Tuning a minibinder against a LytTr domain

The target is a LytTr DNA-binding domain-containing protein from Bacteroidota, and the sequence used here may be a single domain of it. The binding site is built mostly from strands and loops, with a little helix, and it mixes charged side chains with aromatic and aliphatic ones.

The target sequence: MIFKSEGFSRKLLLKDILYFESIGNDIKVALQNEFIMVPKISISELASHLQHKGFLRIHRSFIINQNQVAAISNHEALIGKISIPVGRSFREAFDHFARQFSAKRLF

The starting design, a helical minibinder of 75 residues: MSSRKRRREEDEEDDELYRRYLRRELRGNPGALRLFEKTPYFRKVKNGDFESLNLSPRQRKRAEALYEVIQELEQ

The two are predicted to dock like this:
């Protein structure tokens, strides 16, 4: 996926993205060791582009990479060393993911 | 309980969870604060300049939370 950042078009592999955060009118793209700021895209528009690509919106300001989740609780998803909060309006979607996450862990 | 009172309590919980995220993010990645200082949003928030950002009330609360956490960590 191609993102415009700091005057460059940058190609990012979806597997390398940890999560997205909406900050003002911009998007923070969280990678393993750095962050990229992408101007002028809404989180709703981004979620639409990421539909069926292994990403889940769990908060009005956060989209997570489901394949990067290390642990979950009722209120948070752990990705790397960072816990991402689950918004109340997104609880149902998160619970659906959480059931699938738990079922895969113990075959 | 009225739905307005219940919604306000839920909004306060969301705000507290967001502040908890900010503390973990900024403490857990010390370079993140310096990286974001180069963006207009982050610079304006760090300097307390919220008016030029044209924020909604909800966006304003989040910007204020970020400002407060930054001040916390820089002391």
């Amino acid at each position: 996926m191609i993102f415009k950042s700091e005057g460059f078009s940058r190609k990012l592999l979806l597997k390398d993205i940890l999560y997205f955060e909406s900050i003002g009118n911009d998007i923070k793209v969280a990678l393993q060791n750095e962050f990229i700021m992408v101007p002028k895209i809404s989180i709703s528009e981004l979620a639409s582009h990421l539909q069926h690509k292994g990403f889940l919106r769990i908060h009005r300001s956060f989209i997570i990479n489901q394949n990067q989740v290390a642990a979950i609780s009722n209120h948070e998803a752990l990705i790397g060393k960072i816990s991402i909060p689950v918004g109340r309006s997104f609880r149902e979607a998160f619970d659906h993911f959480a059931r699938q996450f738990s079922a895969k862990r113990l075959f | 309980m009225s739905s307005r009172k219940r919604r306000r309590e839920e909004d306060e919980e969301d705000d507290e969870l967001y502040r908890r995220y900010l503390r973990r993010e900024l403490r857990g990645n010390p370079g993140a604060l310096r990286l974001f200082e180069k963006t207009p949003y982050f610079r304006k928030v760090k300097n307390g300049d919220f008016e030029s950002l044209n924020l909604s009330p909800r966006q304003r609360k989040r910007a204020e939370a970020l400002y407060e956490v930054i001040q916390e960590l820089e002391q």

Every effect on binding described here comes from a computer's assessment of a predicted structure, so neither the structures nor the outcomes are measurements. Each mutant is made from the running best and compared with it.

Does Y21M leave the binder's affinity intact? No, predicted affinity drops. The binder's Tyr21, in helix 1, hydrogen-bonds to the target's Tyr19, Glu21 and Lys28 and nestles against its Glu21, Phe62, Ile82, Ile84 and Pro85. With methionine there, the binder can no longer be placed reliably. The site probably needs the ring and hydroxyl that methionine lacks, and tyrosine stays.

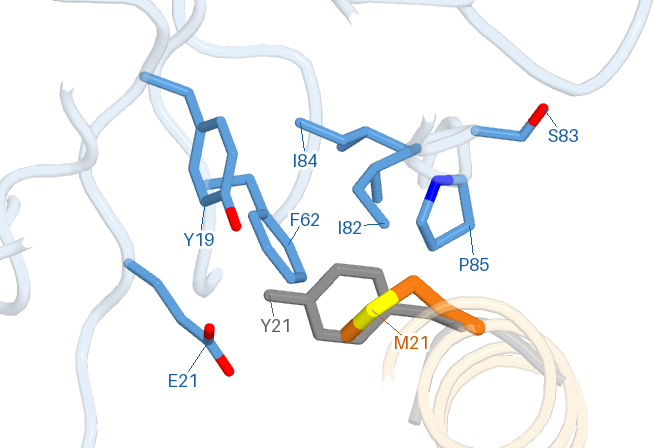
Y21M, with the old side chain in gray, the new one in orange and target residues including Tyr19, Glu21, Phe62 and Ile84 in blue. Each close-up shows one of several predicted models, with close polar atoms joined by dashes; only those that persist from model to model count as bonds in the text.

Which direction does binding move with F36L? Nowhere much; the prediction stays about flat. The binder's Phe36, in helix 2, has no consistent partner in the starting design, and leucine only grazes the target's Ile23. Hydrogen bonds appear elsewhere, from binder Asp14 to the backbone of target Arg88 and from binder Arg62 to target Ser61, but bring no clear benefit. The mutation is set aside.

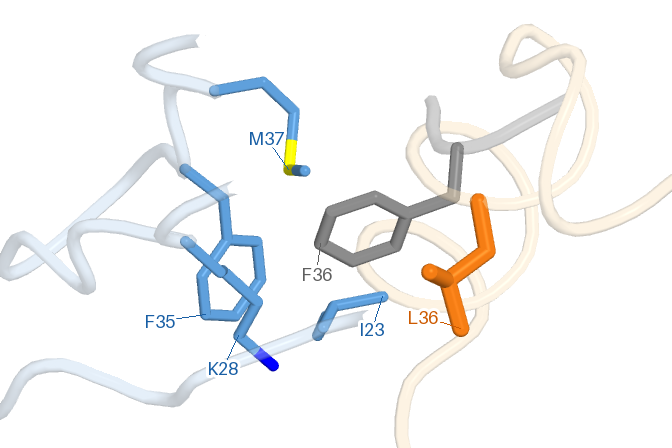
F36L near the target's Ile23, Lys28, Phe35 and Met37.

How does R62Q change binding? It boosts predicted binding greatly. The binder's Arg62, in helix 4, holds a positive charge close to the target's Arg60. Neutral glutamine instead hydrogen-bonds to the backbone of target Ser22 and Gly24, and this trade of repulsion for polar bonding likely explains the gain. The backbone of binder Leu53 also bonds to target Asn25, while binder Asn29 and Thr39 let go of target Phe35 and Met37, respectively. This mutant becomes the running best.

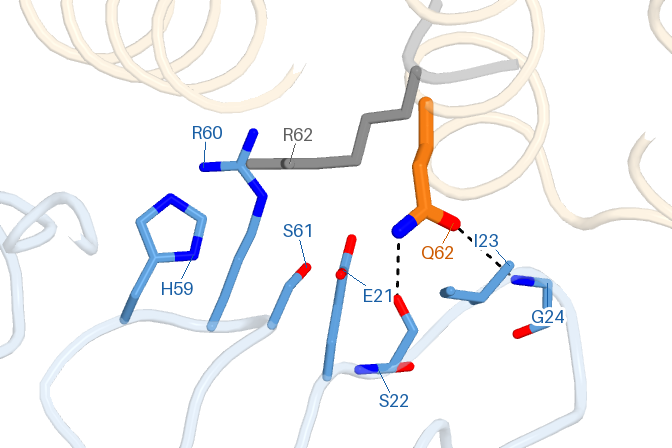
R62Q among target residues including Ser22, Gly24 and Arg60.

Is F36E a gain, a loss or a wash? A predicted loss. In the running best, the binder's Phe36 now rests against the target's Ile23 and Phe35, whereas glutamate finds no lasting contact. A charged group is presumably a poor match for this greasy patch, so phenylalanine stays.

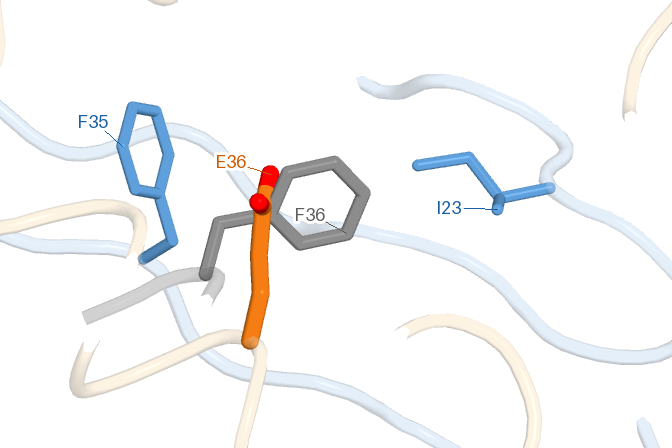
F36E beside the target's Ile23 and Phe35.

Does affinity hold with Y41R? No, it is predicted to fall sharply. The binder's Tyr41, in helix 3, lies over the target's Ile23 and Gly24, and the arginine mutant yields no trustworthy arrangement of the complex. A flat ring plausibly covers that surface better than a flexible, charged chain. The mutation is dropped.

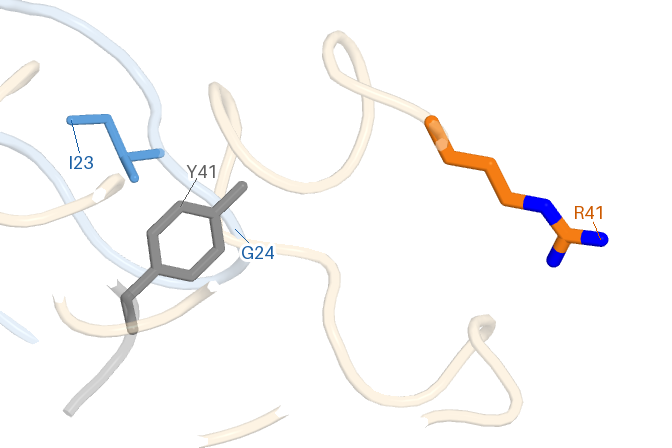
Y41R laid onto the earlier design's pose, next to the target's Ile23 and Gly24.

Which way does A32P move binding? Downward, in the prediction. The binder's Ala32, in helix 2, just brushes the target's Phe35, while proline presses against target Asn33, Glu34 and Phe35. The added contact does not explain the decline, though proline's rigid backbone may disturb the helix. Alanine stays.

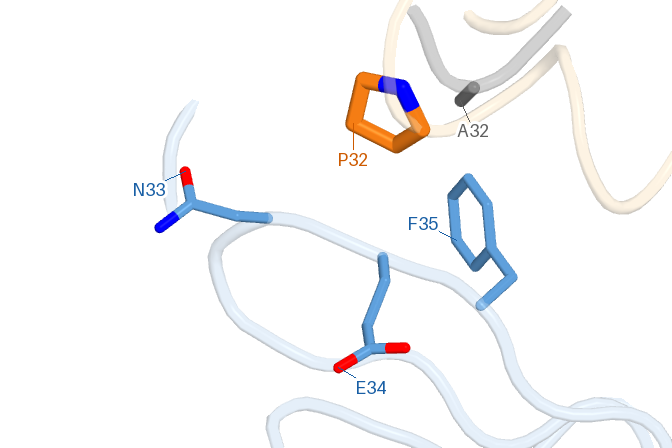
A32P alongside the target's Asn33, Glu34 and Phe35.

Briefly, what does L35I do to binding? It erodes predicted binding. At this helix 2 position, both leucine and isoleucine lean on the target's Phe35, so the contacts offer no explanation. Isoleucine branches close to the backbone and may sit less comfortably in a helix. The running best is unchanged.

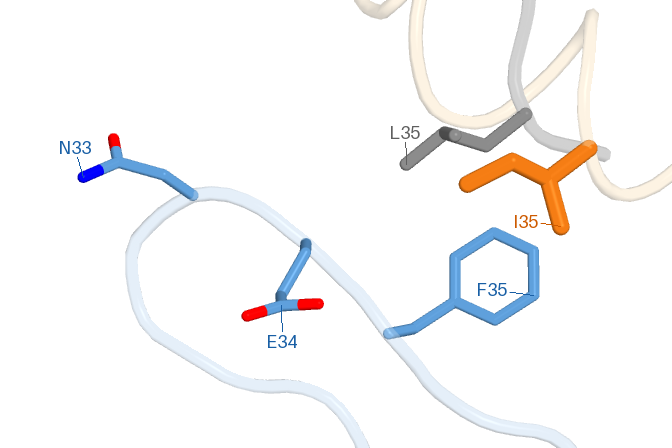
L35I with the target's Asn33, Glu34 and Phe35.

A quick check on L17Q: gain, loss or wash? A predicted gain. The binder's Leu17, in helix 1, only skims the target's Pro85 and Val86. Glutamine settles against that proline and hydrogen-bonds to the valine's backbone, and binder Asp11 gains a salt bridge with target Arg60. The amide seems to make use of a backbone group that leucine cannot bond with. L17Q joins R62Q in the running best.

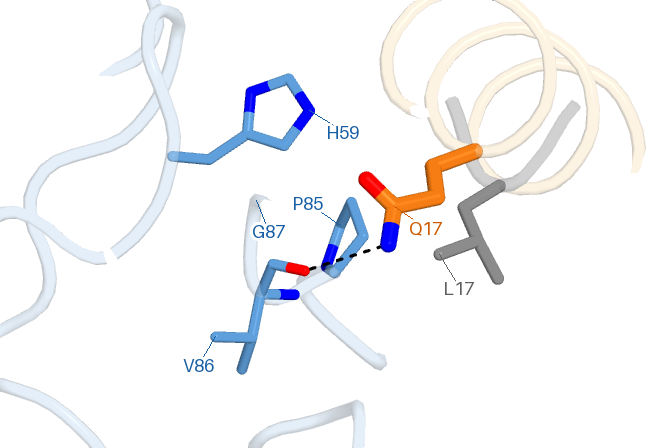
L17Q near the target's His59, Pro85, Val86 and Gly87.

Does L35Q leave affinity where it is? No, predicted affinity actually increases. Glutamine preserves leucine's contact with the target's Phe35 and adds a hydrogen bond to that residue's backbone, although binder Tyr21 loses its contact with target Pro85. Neither a leucine nor an isoleucine side chain can form such a bond, which makes it the likely source of the gain. L35Q is carried forward with L17Q and R62Q.

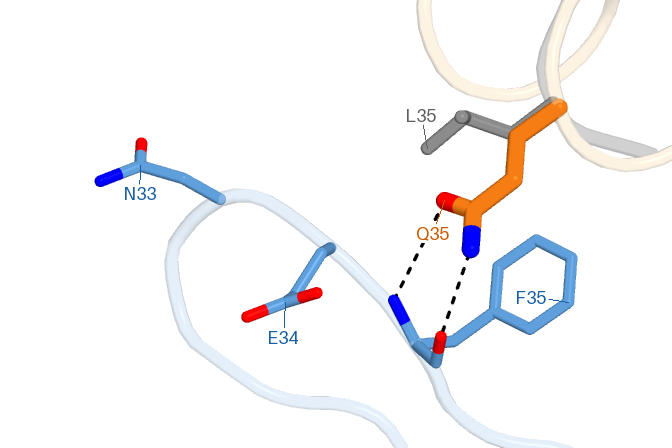
L35Q beside the target's Asn33, Glu34 and Phe35.

Where does binding go with E25A? It is predicted to go down. The binder's Glu25, in helix 1, makes only glancing contact with the target's Tyr19, Lys28 and Ile82 in the running best. Alanine retains just the light touch on Ile82, and binder Asp14 stops resting against target Arg60. In the starting design this glutamate forms a salt bridge with target Lys28, so a looser attraction may still matter here. Glutamate stays.

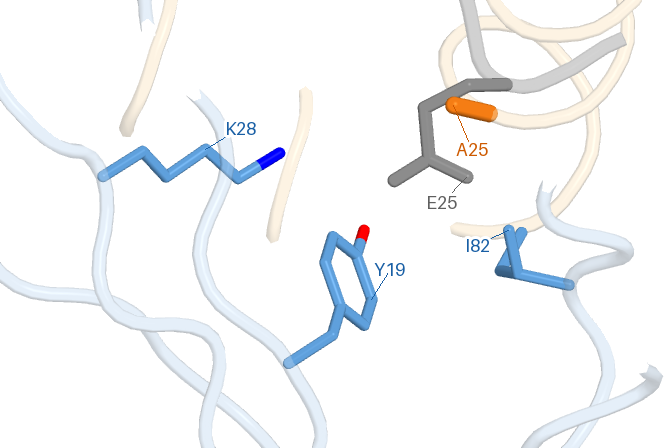
E25A with the target's Tyr19, Lys28 and Ile82.

How does F36L change binding when made in the current running best? It leaves predicted binding about as is. Leucine keeps the contact with the target's Phe35 but gives up the one with its Ile23, while binder Leu55 comes against target Gly24. Taken with F36E, this suggests that binder position 36 needs a hydrophobic side chain, though not necessarily a ring. The mutation is not kept.

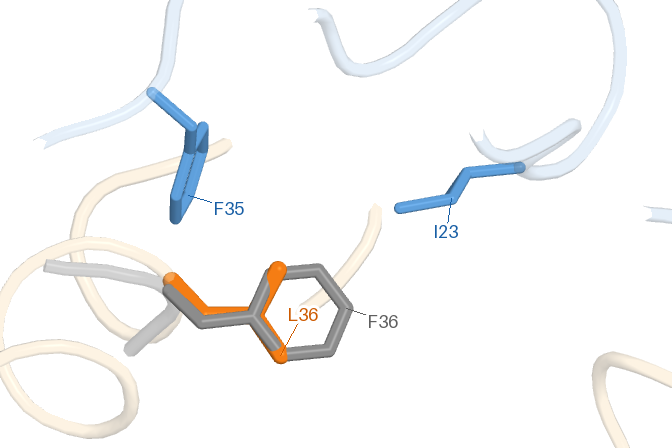
F36L next to the target's Ile23 and Phe35.

Gain, loss or wash for A32L? A wash, by the prediction. Leucine exchanges alanine's faint contact with the target's Phe35 for a firmer one with target Glu34, and binder Arg58 no longer lies against target Arg60. As with proline, extra contact from this position brings no advantage, and alanine remains.

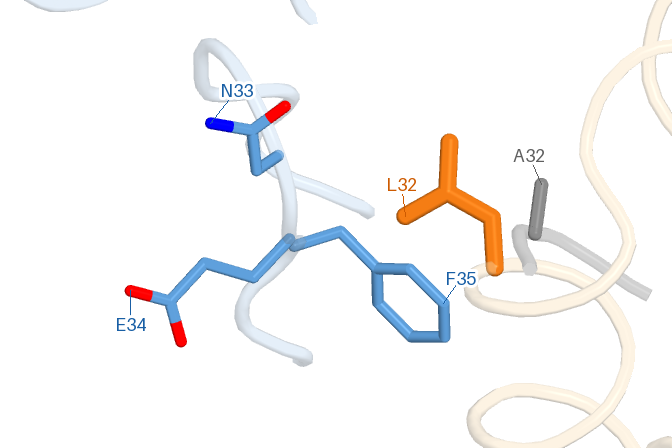
A32L near the target's Asn33, Glu34 and Phe35.

Is affinity intact after Q59K? Yes, predicted affinity is essentially intact. The binder's Gln59, in helix 4, sits against the target's Gly24 and hydrogen-bonds to its backbone and to target Asn25. Lysine keeps the glycine contacts but loses the bond to the asparagine, while binder Leu55 also meets target Gly24. The lost bond appears either dispensable or compensated. Glutamine stays.

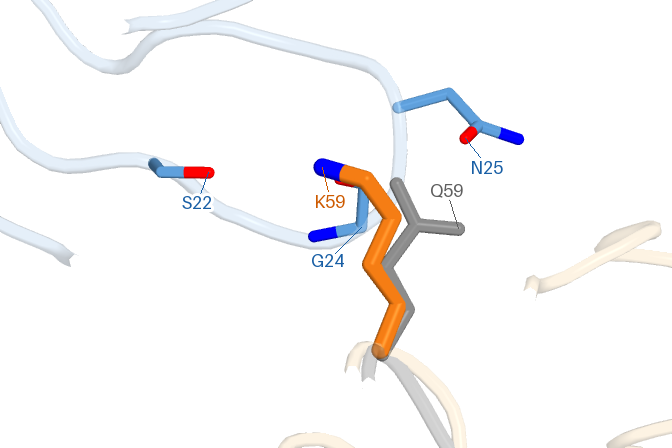
Q59K beside the target's Ser22, Gly24 and Asn25.

Which direction does N47R take binding? Neither; the prediction is about level. The binder's Asn47, in helix 3, has no steady hold on the target, and neither does arginine. Elsewhere, binder Asp15 forms a salt bridge with target Arg60 and binder Leu55 meets target Gly24, without evident benefit. The running best stands.

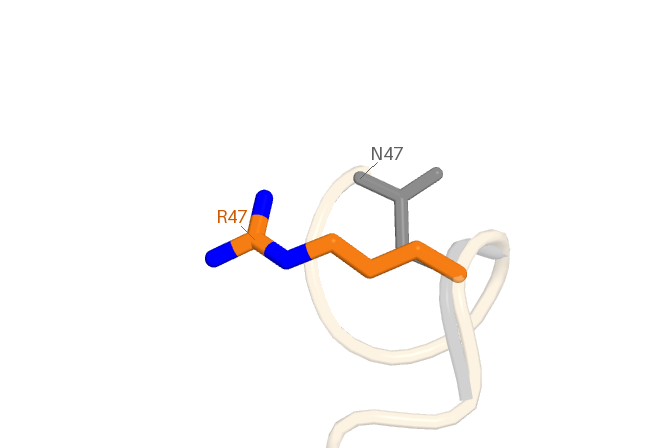
N47R, with no target residue close enough to be drawn.

In short, what does R24P do to binding? It erodes predicted binding severely. The binder's Arg24 forms a salt bridge with the target's Glu76, and the proline mutant has no dependable position on the target. Proline removes the charge and probably also distorts helix 1, which carries much of the interface. This mutant cannot separate those effects, and it is discarded.

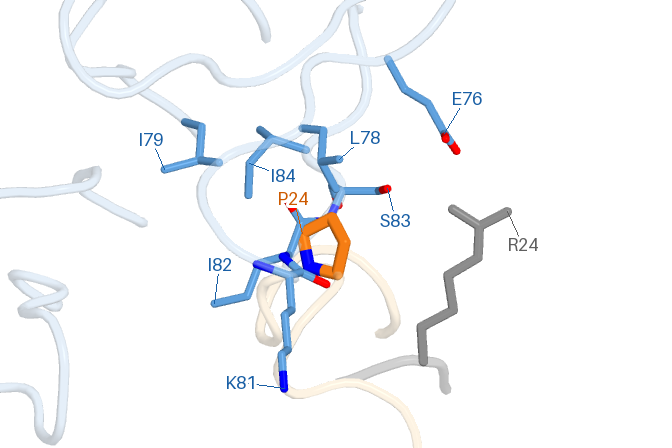
R24P laid onto the earlier design's pose, with target residues including Glu76, Ile82 and Ser83.

And N54G: gain, loss or wash? A predicted wash. The binder's Asn54, in a loop, hydrogen-bonds to the target's Asn25 through its own backbone, and glycine does the same, which probably explains why the side chain is expendable. Binder Leu55 again picks up target Gly24, but the mutation is not adopted.

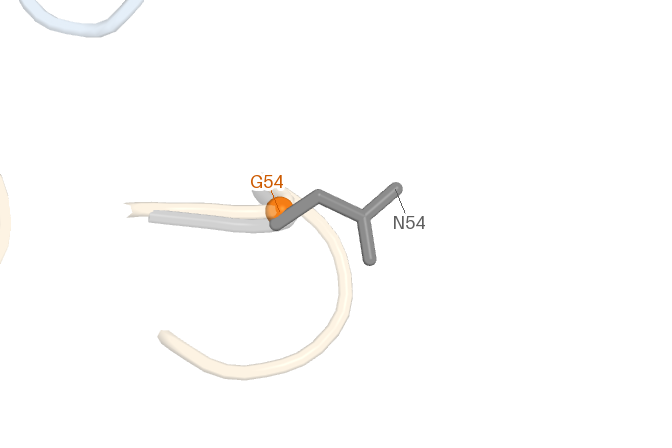
N54G, with no target residue near enough to be shown.

The best design overall is L17Q/L35Q/R62Q. It is predicted to bind far better than the starting design, and its interface is modelled with confidence.

Its sequence: MSSRKRRREEDEEDDEQYRRYLRRELRGNPGALRQFEKTPYFRKVKNGDFESLNLSPRQRKQAEALYEVIQELEQ

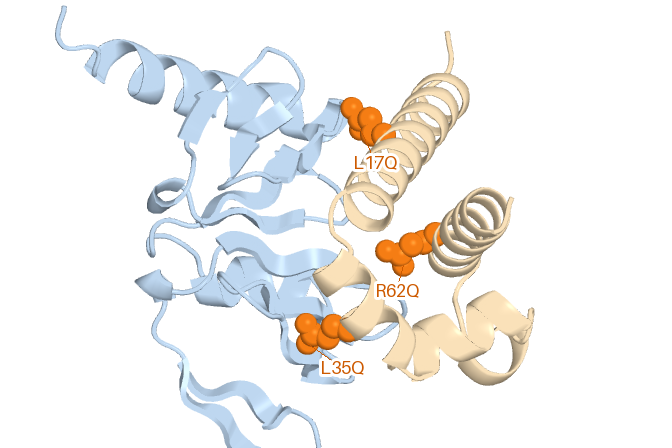
The whole final complex, with the target in pale blue, the binder in pale orange and the side chains of L17Q/L35Q/R62Q as orange spheres.

The predictions favor a binder that hydrogen-bonds to this target's accessible backbone. Glutamine does that job in each retained mutation: binder Gln62 reaches target Ser22 and Gly24, binder Gln35 reaches target Phe35, and binder Gln17 reaches target Val86, with a further bond to target His59 in the final design.

They also favor keeping the binder's rings and complementary charges. Binder Tyr21 bonds to the target's Tyr19 and Glu21 while covering its Phe62 and Ile84, and binder Tyr41 covers target Ile23. Binder position 36 suits phenylalanine or leucine against target Phe35. Binder Arg24 pairs with target Glu76, and binder Glu25 is worth keeping near target Lys28. The binder's Asp11, Glu13 and Asp14 pair with the target's Arg60 or Arg88, and binder Tyr18 bonds to target Glu21, though no mutant tests these positions.

On the binder, the predictions argue against arginine at position 62, close to the target's Arg60, and against methionine at 21, arginine at 41, glutamate at 36, isoleucine at 35, alanine at 25 and proline at helical positions 24 and 32. They are largely indifferent to the mutations tried at 47, 54 and 59, and they give no reward for simply adding bulk at 32.